The starting design was a 90-residue minibinder that rested its second and third helices against a largely helical surface of its target, a YciI family protein from an unclassified Sphingobium. All structures and binding outcomes described here were computed rather than measured.

Target sequence: MFIVSLHYIVDLPTVDSHMDAHVAWLKAGLADGWLLVAGRKVPRDGGILIARGVKADIEAKVATDPFVLNGVAEVTLTQFNPSFVADGLEFLKT

Starting design: ESEEEEERRRAAEALRALLRARERREVRSRRARRVLRAAEYALRGMRRGSPAHREAFKPTAPLIRRVLRRHGLRRVLRFFEELERVARAR

Here is the predicted structure of the unmutated complex.
Amino acid sequence: MFIVSLHYIVDLPTVDSHMDAHVAWLKAGLADGWLLVAGRKVPRDGGILIARGVKADIEAKVATDPFVLNGVAEVTLTQFNPSFVADGLEFLKT
Amino acid sequence: ESEEEEERRRAAEALRALLRARERREVRSRRARRVLRAAEYALRGMRRGSPAHREAFKPTAPLIRRVLRRHGLRRVLRFFEELERVARAR
């Protein structure tokens, strides 16, 4: 599994001008099942994605984010094994 | 043919044209290839009838068209322009 950290490298008005495209992209990722969670950081200096799949595929998908394509955010990718999960989340260990 | 069926068909046509251009290595710029991979991702979803991928395509379409035009991919560009008209009507 992957934690994808987005760090904004432009001002918030510029981030907001790309937000609709980014949100639509998030919804596509959720519909395809590779994206599990997306949320805004607190404080608002970026976002966090939680994704599942093969590393090369996740890297390729994240590179298609409108925030990445338009230079709004930088990406840090952290891979982890979901060795322990809450009840009802066992599908994450496959 | 319904609007949904037309959109799916046009997405399939655009995708085939894009993949042929990639196979022929008609775009060599790393940045341009990233934009065209984003186009491919959206087109695959739209070919499946995904509304979410249509909505992701719409705001990215201007960037995709700019890349296609700059690299002389006029045939691919025409397919994208037609798809964009159908997608924006929905």

On binder helix 2, A38 lay against target T64, Y41 hydrogen-bonded to target D32 and W34, and R48 formed a salt bridge with the same aspartate. On helix 3, A52 touched target K27 and A28, while H53 met target A28 and hydrogen-bonded to D32. Binder A56 and P59 rested on target A24 and A21, respectively. Each subsequent design was made from the best so far, termed the template; all mutations refer to the binder.

## Design 1: H53Y

With H53Y applied, predicted binding was greatly reduced. The histidine had engaged target A28 and D32, whereas the mutant could not be placed reliably. Tyrosine's hydroxyl-tipped ring may reach too far for this site.

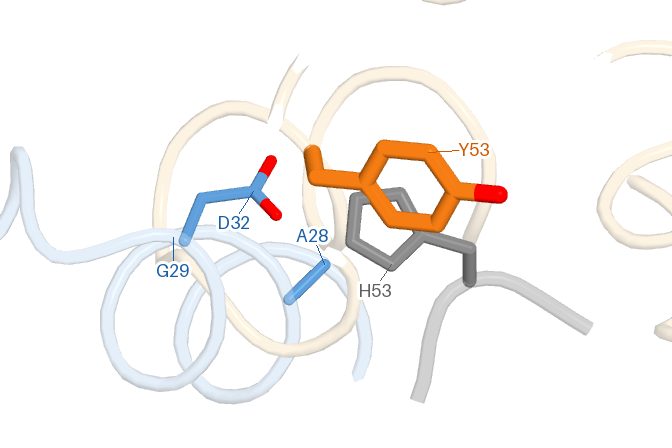
H53Y overlaid on the template's pose near target A28, G29 and D32, with the old side chain gray, the new one orange and target residues blue. Dashes in these pictures mark polar contacts in a single prediction; the text follows the consensus of the predictions, so the two can differ.

## Design 2: A38W

When A38W was introduced, predicted affinity fell sharply. The alanine had sat against target T64, and no dependable binding mode emerged with tryptophan. A space suited to a methyl group probably could not accommodate an indole ring.

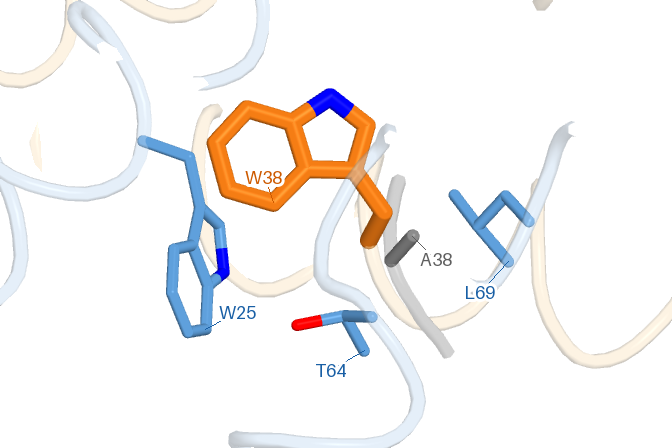
A38W beside target W25, T64 and L69.

## Design 3: A21V and P59Q

Judging by the predictions, A21V with P59Q was a large gain for binding. Binder position 21 made no consistent target contact before or after. P59 had touched only target A21, whereas the longer glutamine also reached D20 and A24. Binder R37, E55 and L63 gained contacts with target T64, A24 and L69, respectively, although Y41 lost its hydrogen bond to target D32 and A52 left target A28. The contacts point toward Q59, but neither mutation was tested alone. Both entered the template.

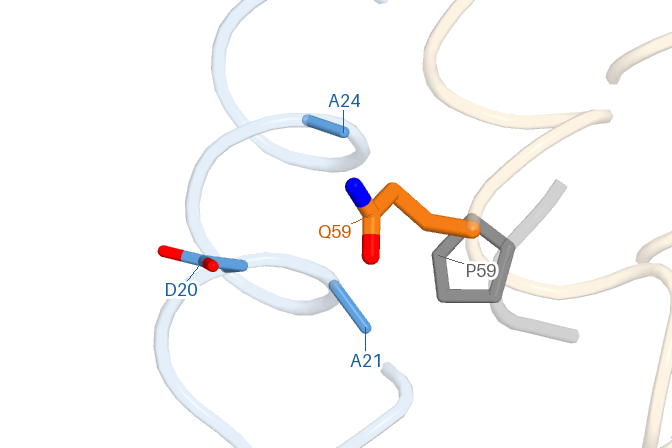
P59Q beside target D20, A21 and A24.

## Design 4: A56Y

A56Y made the design a tighter predicted binder than the template. Alanine had reached only target A24; tyrosine also lay against W25 and P66 and hydrogen-bonded to the T64 backbone, suggesting that it filled unused nonpolar space while anchoring its hydroxyl. Binder Y41 and A52 recovered their lost contacts, while R31, R37 and Q59 parted from target L69, T64 and A24, respectively. The mutation was kept.

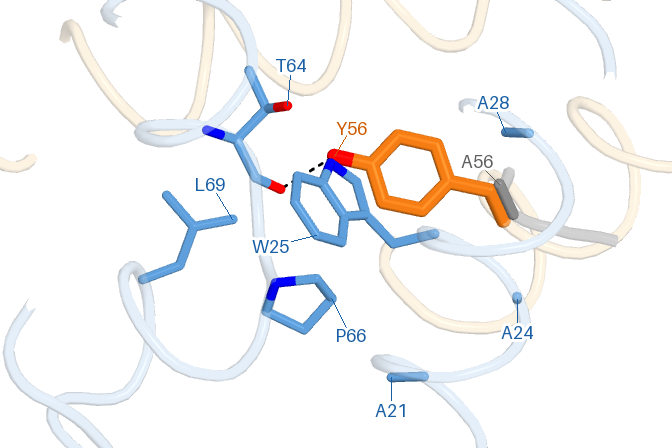
A56Y among target residues including A24, W25, T64 and P66.

## Design 5: A52R and H53N

For modelled binding, A52R with H53N was very harmful. The original pair had covered target K27, A28 and D32, but the mutant had no reliable placement. Arginine may have been crowded or repelled near target K27, or asparagine may have covered too little surface; the effects could not be separated.

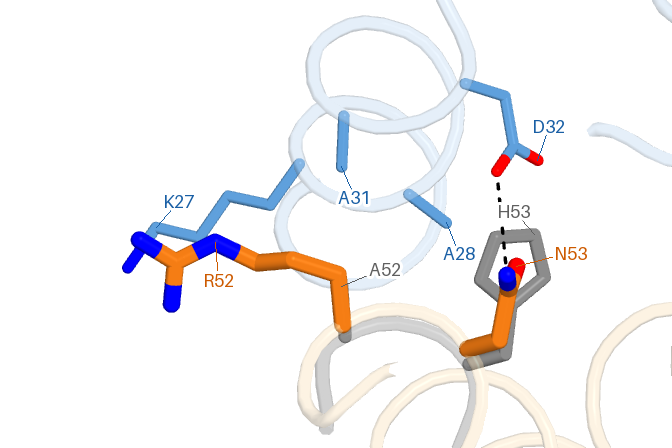
A52R and H53N beside target K27, A28, A31 and D32.

## Design 6: A52P

Swapped into the template, A52P left predicted binding essentially unaltered. Proline preserved the contacts with target K27 and A28 and added A31, and binder R31 regained a hydrogen bond to the target L69 backbone. These additions brought no evident benefit, and the template kept alanine.

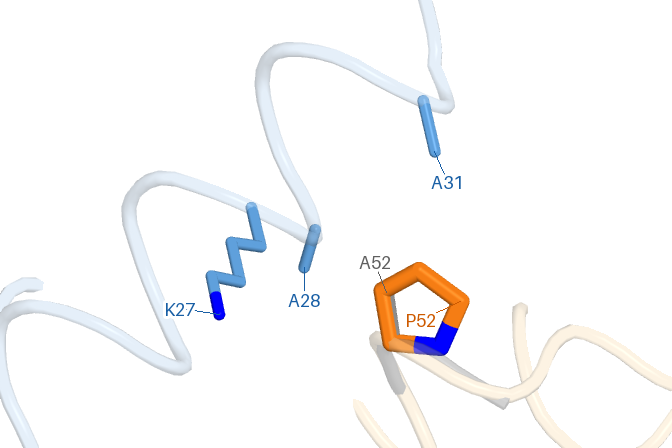
A52P beside target K27, A28 and A31.

## Design 7: Q59N

With Q59N in place, binding was predicted to be much weaker. Glutamine had spanned target D20 and A21, but asparagine touched only A21, and binder E55 lost contact with target A24. Both side chains end in an amide, so glutamine's extra methylene probably supplied necessary reach.

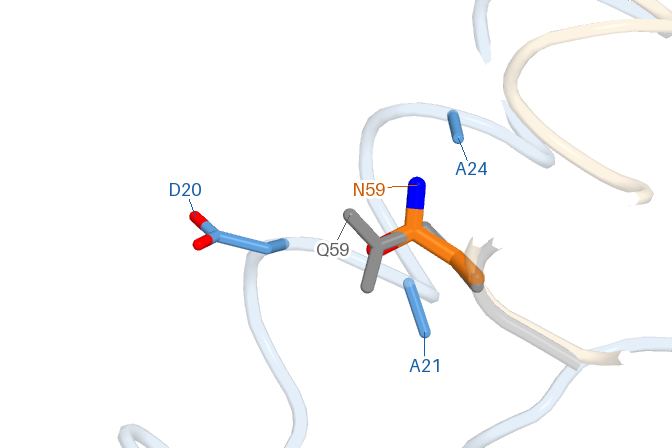
Q59N beside target D20, A21 and A24.

## Design 8: H53F

When H53F was put into the binder, computed affinity rose. Phenylalanine gave up the hydrogen bond to target D32 but lay against both A28 and D32, while binder Y41 and A52 lost contact with target A28 and K27, respectively. A well-fitted ring apparently mattered more than that bond, and the contrast with tyrosine, albeit in an earlier template, implicated the hydroxyl. F53 was carried forward.

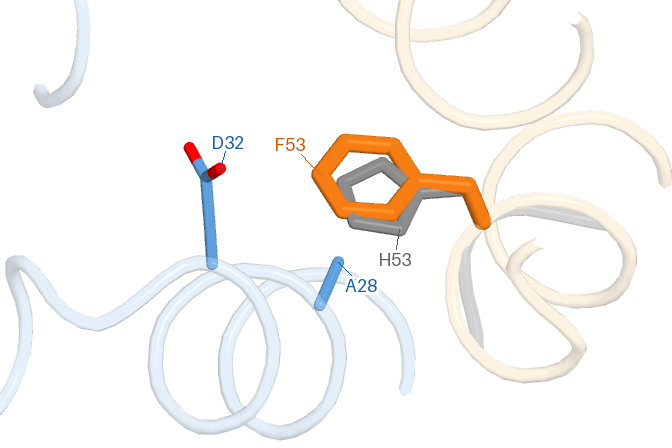
H53F beside target A28 and D32.

## Design 9: Y56A

On the computed evidence, Y56A was a large loss for binding. It removed the side chain that engaged target A24, W25, P66 and the T64 backbone, leaving no well-defined complex. Alanine had sufficed to dock earlier designs, so dependence on Y56 may have grown once H53 was replaced.

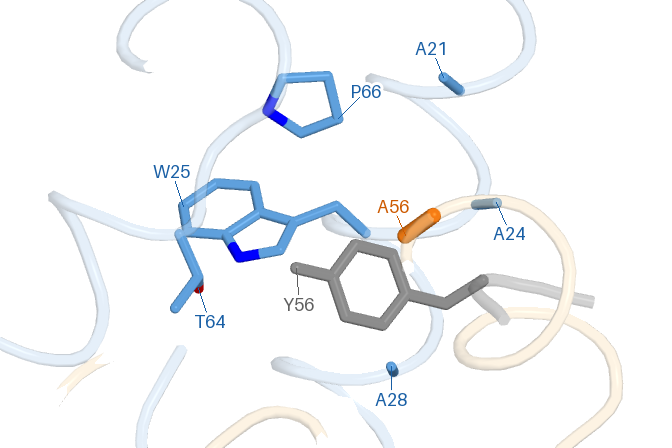
Y56A among target residues including A24, W25, T64 and P66.

## Design 10: F53V and L63H

F53V with L63H yielded a much looser predicted binder than the template. Valine only grazed target A28 and D32, and binder Y41 lost its hydrogen bond to target W34 and its contact with K61. H63 retained leucine's contact with target L69 and added a hydrogen bond to N70. Removal of the phenyl ring was a plausible cause, although neither mutation was isolated.

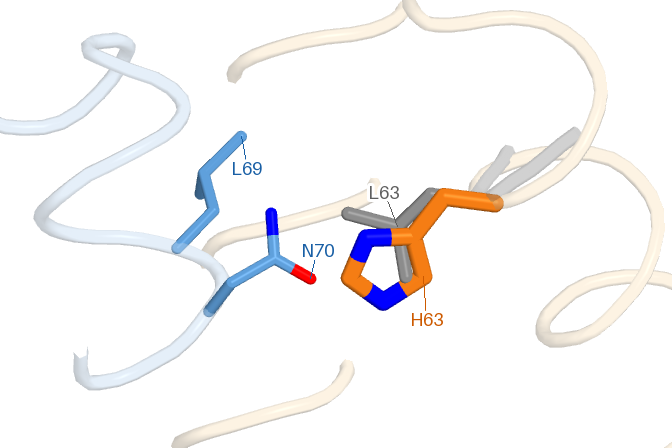
L63H beside target L69 and N70.

## Design 11: A38P

For predicted binding, A38P was severely detrimental. Proline touched target T64 and L69 just as alanine had, so the contacts did not explain the result. Lacking a backbone amide hydrogen, it may have strained binder helix 2.

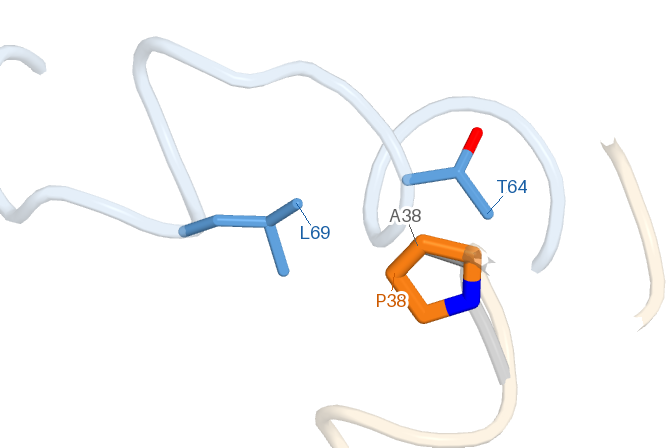
A38P beside target T64 and L69.

## Design 12: A38N

Introduced into the template, A38N strongly impaired modelled binding. Alanine had fitted against target T64 and L69, whereas the asparagine design found no convincing position on the target. Together with the tryptophan and proline results, this suggested a need for a small, helix-favoring residue.

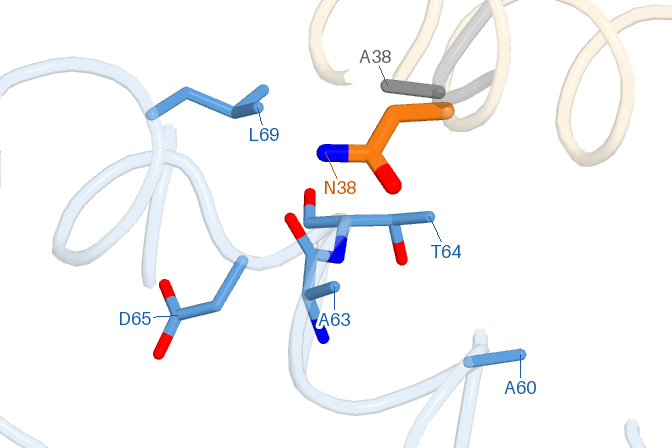
A38N overlaid on the template's pose near target A60, A63, T64, D65 and L69.

## Design 13: R48D

With R48D applied, predicted binding was roughly maintained. The salt bridge to target D32 disappeared, and the new aspartate found no stable partner on the target. Since even charge reversal was tolerated, the bridge probably contributed little. The template retained R48.

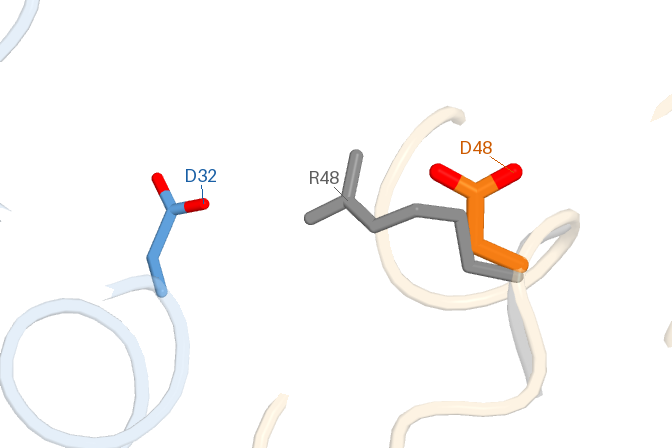
R48D and target D32.

## Design 14: F53L

When F53L was introduced, expected affinity fell. Leucine kept the contact with target A28 but not D32; binder Y41 also lost its hydrogen bond to target W34, and Y56 its contact with target A24. Hydrophobicity alone seemed unable to replace the flat ring.

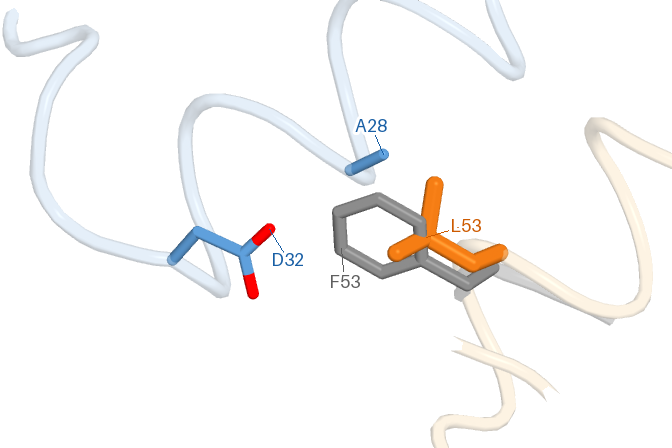
F53L beside target A28 and D32.

## Design 15: Y41R

As modelled, Y41R was a major loss for binding. Arginine still touched target T64 and formed a salt bridge with D32, but lacked tyrosine's hydrogen bond to W34 and contact with K61. Binder A38 and E55 also separated from target L69 and A24, respectively. The new charge pair apparently could not compensate for the ring and its hydroxyl.

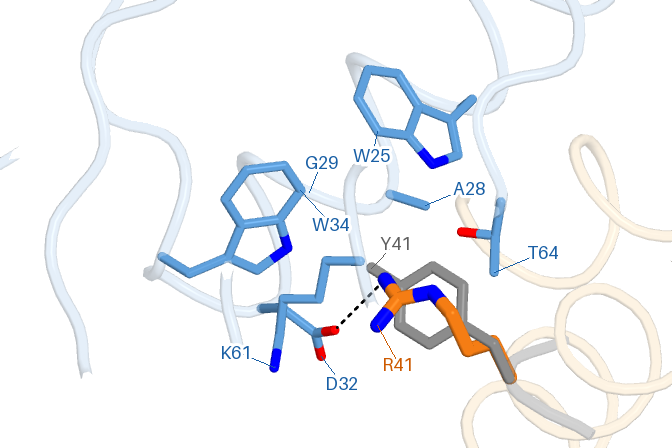
Y41R among target residues including D32, W34, K61 and T64.

## Design 16: F53I

F53I was predicted to make the design a far looser binder than the template. Like leucine, isoleucine touched target A28 but not D32, and binder Y41 lost its bond to target W34. The contacts did not explain the heavier penalty, although branching at the beta carbon, shared with valine, may suit this helix poorly.

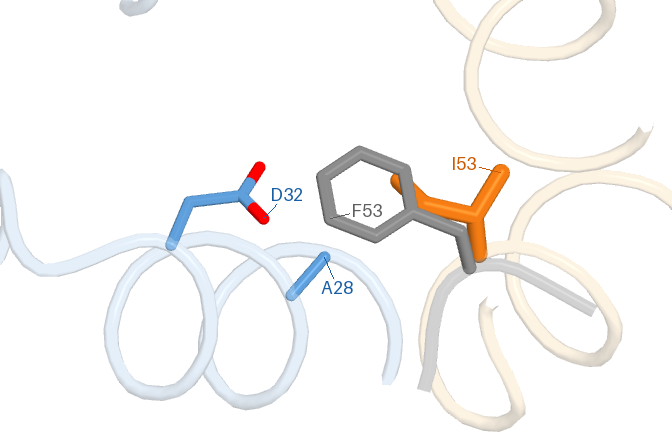
F53I beside target A28 and D32.

## The final design and the target's preferences

The best design overall was design 8, which carried A21V, H53F, A56Y and P59Q. It was predicted to bind far better than the starting design, through a confidently modelled interface.

Final design: ESEEEEERRRAAEALRALLRVRERREVRSRRARRVLRAAEYALRGMRRGSPAFREYFKQTAPLIRRVLRRHGLRRVLRFFEELERVARAR

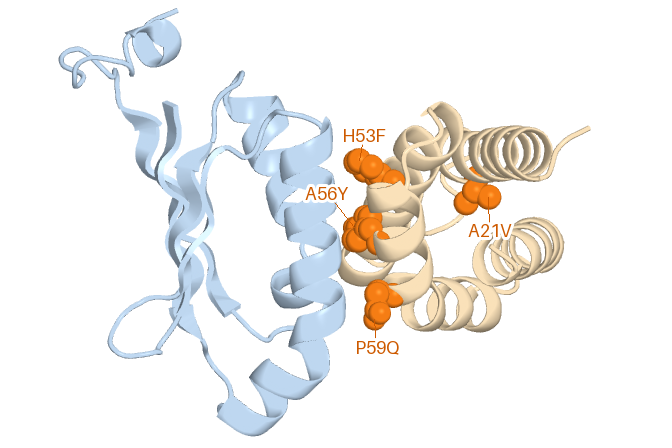
The final complex, with the target pale blue, the binder pale orange and side chains that differ from the start as orange spheres.

The predictions favored an interface built around three aromatic binder residues. Tyrosine at 56 covered target A24, W25 and P66 and bonded to the T64 backbone. Phenylalanine at 53 lay over target A28 and D32, where histidine was less effective and tyrosine and the aliphatic replacements fared poorly. Tyrosine at 41 met target K61 and T64 and bonded to W34, a link lost in every design that replaced F53, suggesting that the two rings cooperate.

Around this core, the predictions favored a small alanine at 38, against target T64 and L69, and glutamine's reach at 59, across target D20, A21 and A24. Binder E55 and L63 added contacts whose individual worth was untested, while positions 48 and 52 each tolerated a substitution. The changes to avoid were bulk, an amide or proline at 38, a shorter side chain at 59, and removal of any of the three rings. Overall, close fit to this target appeared to count for more than charge pairing with its D32.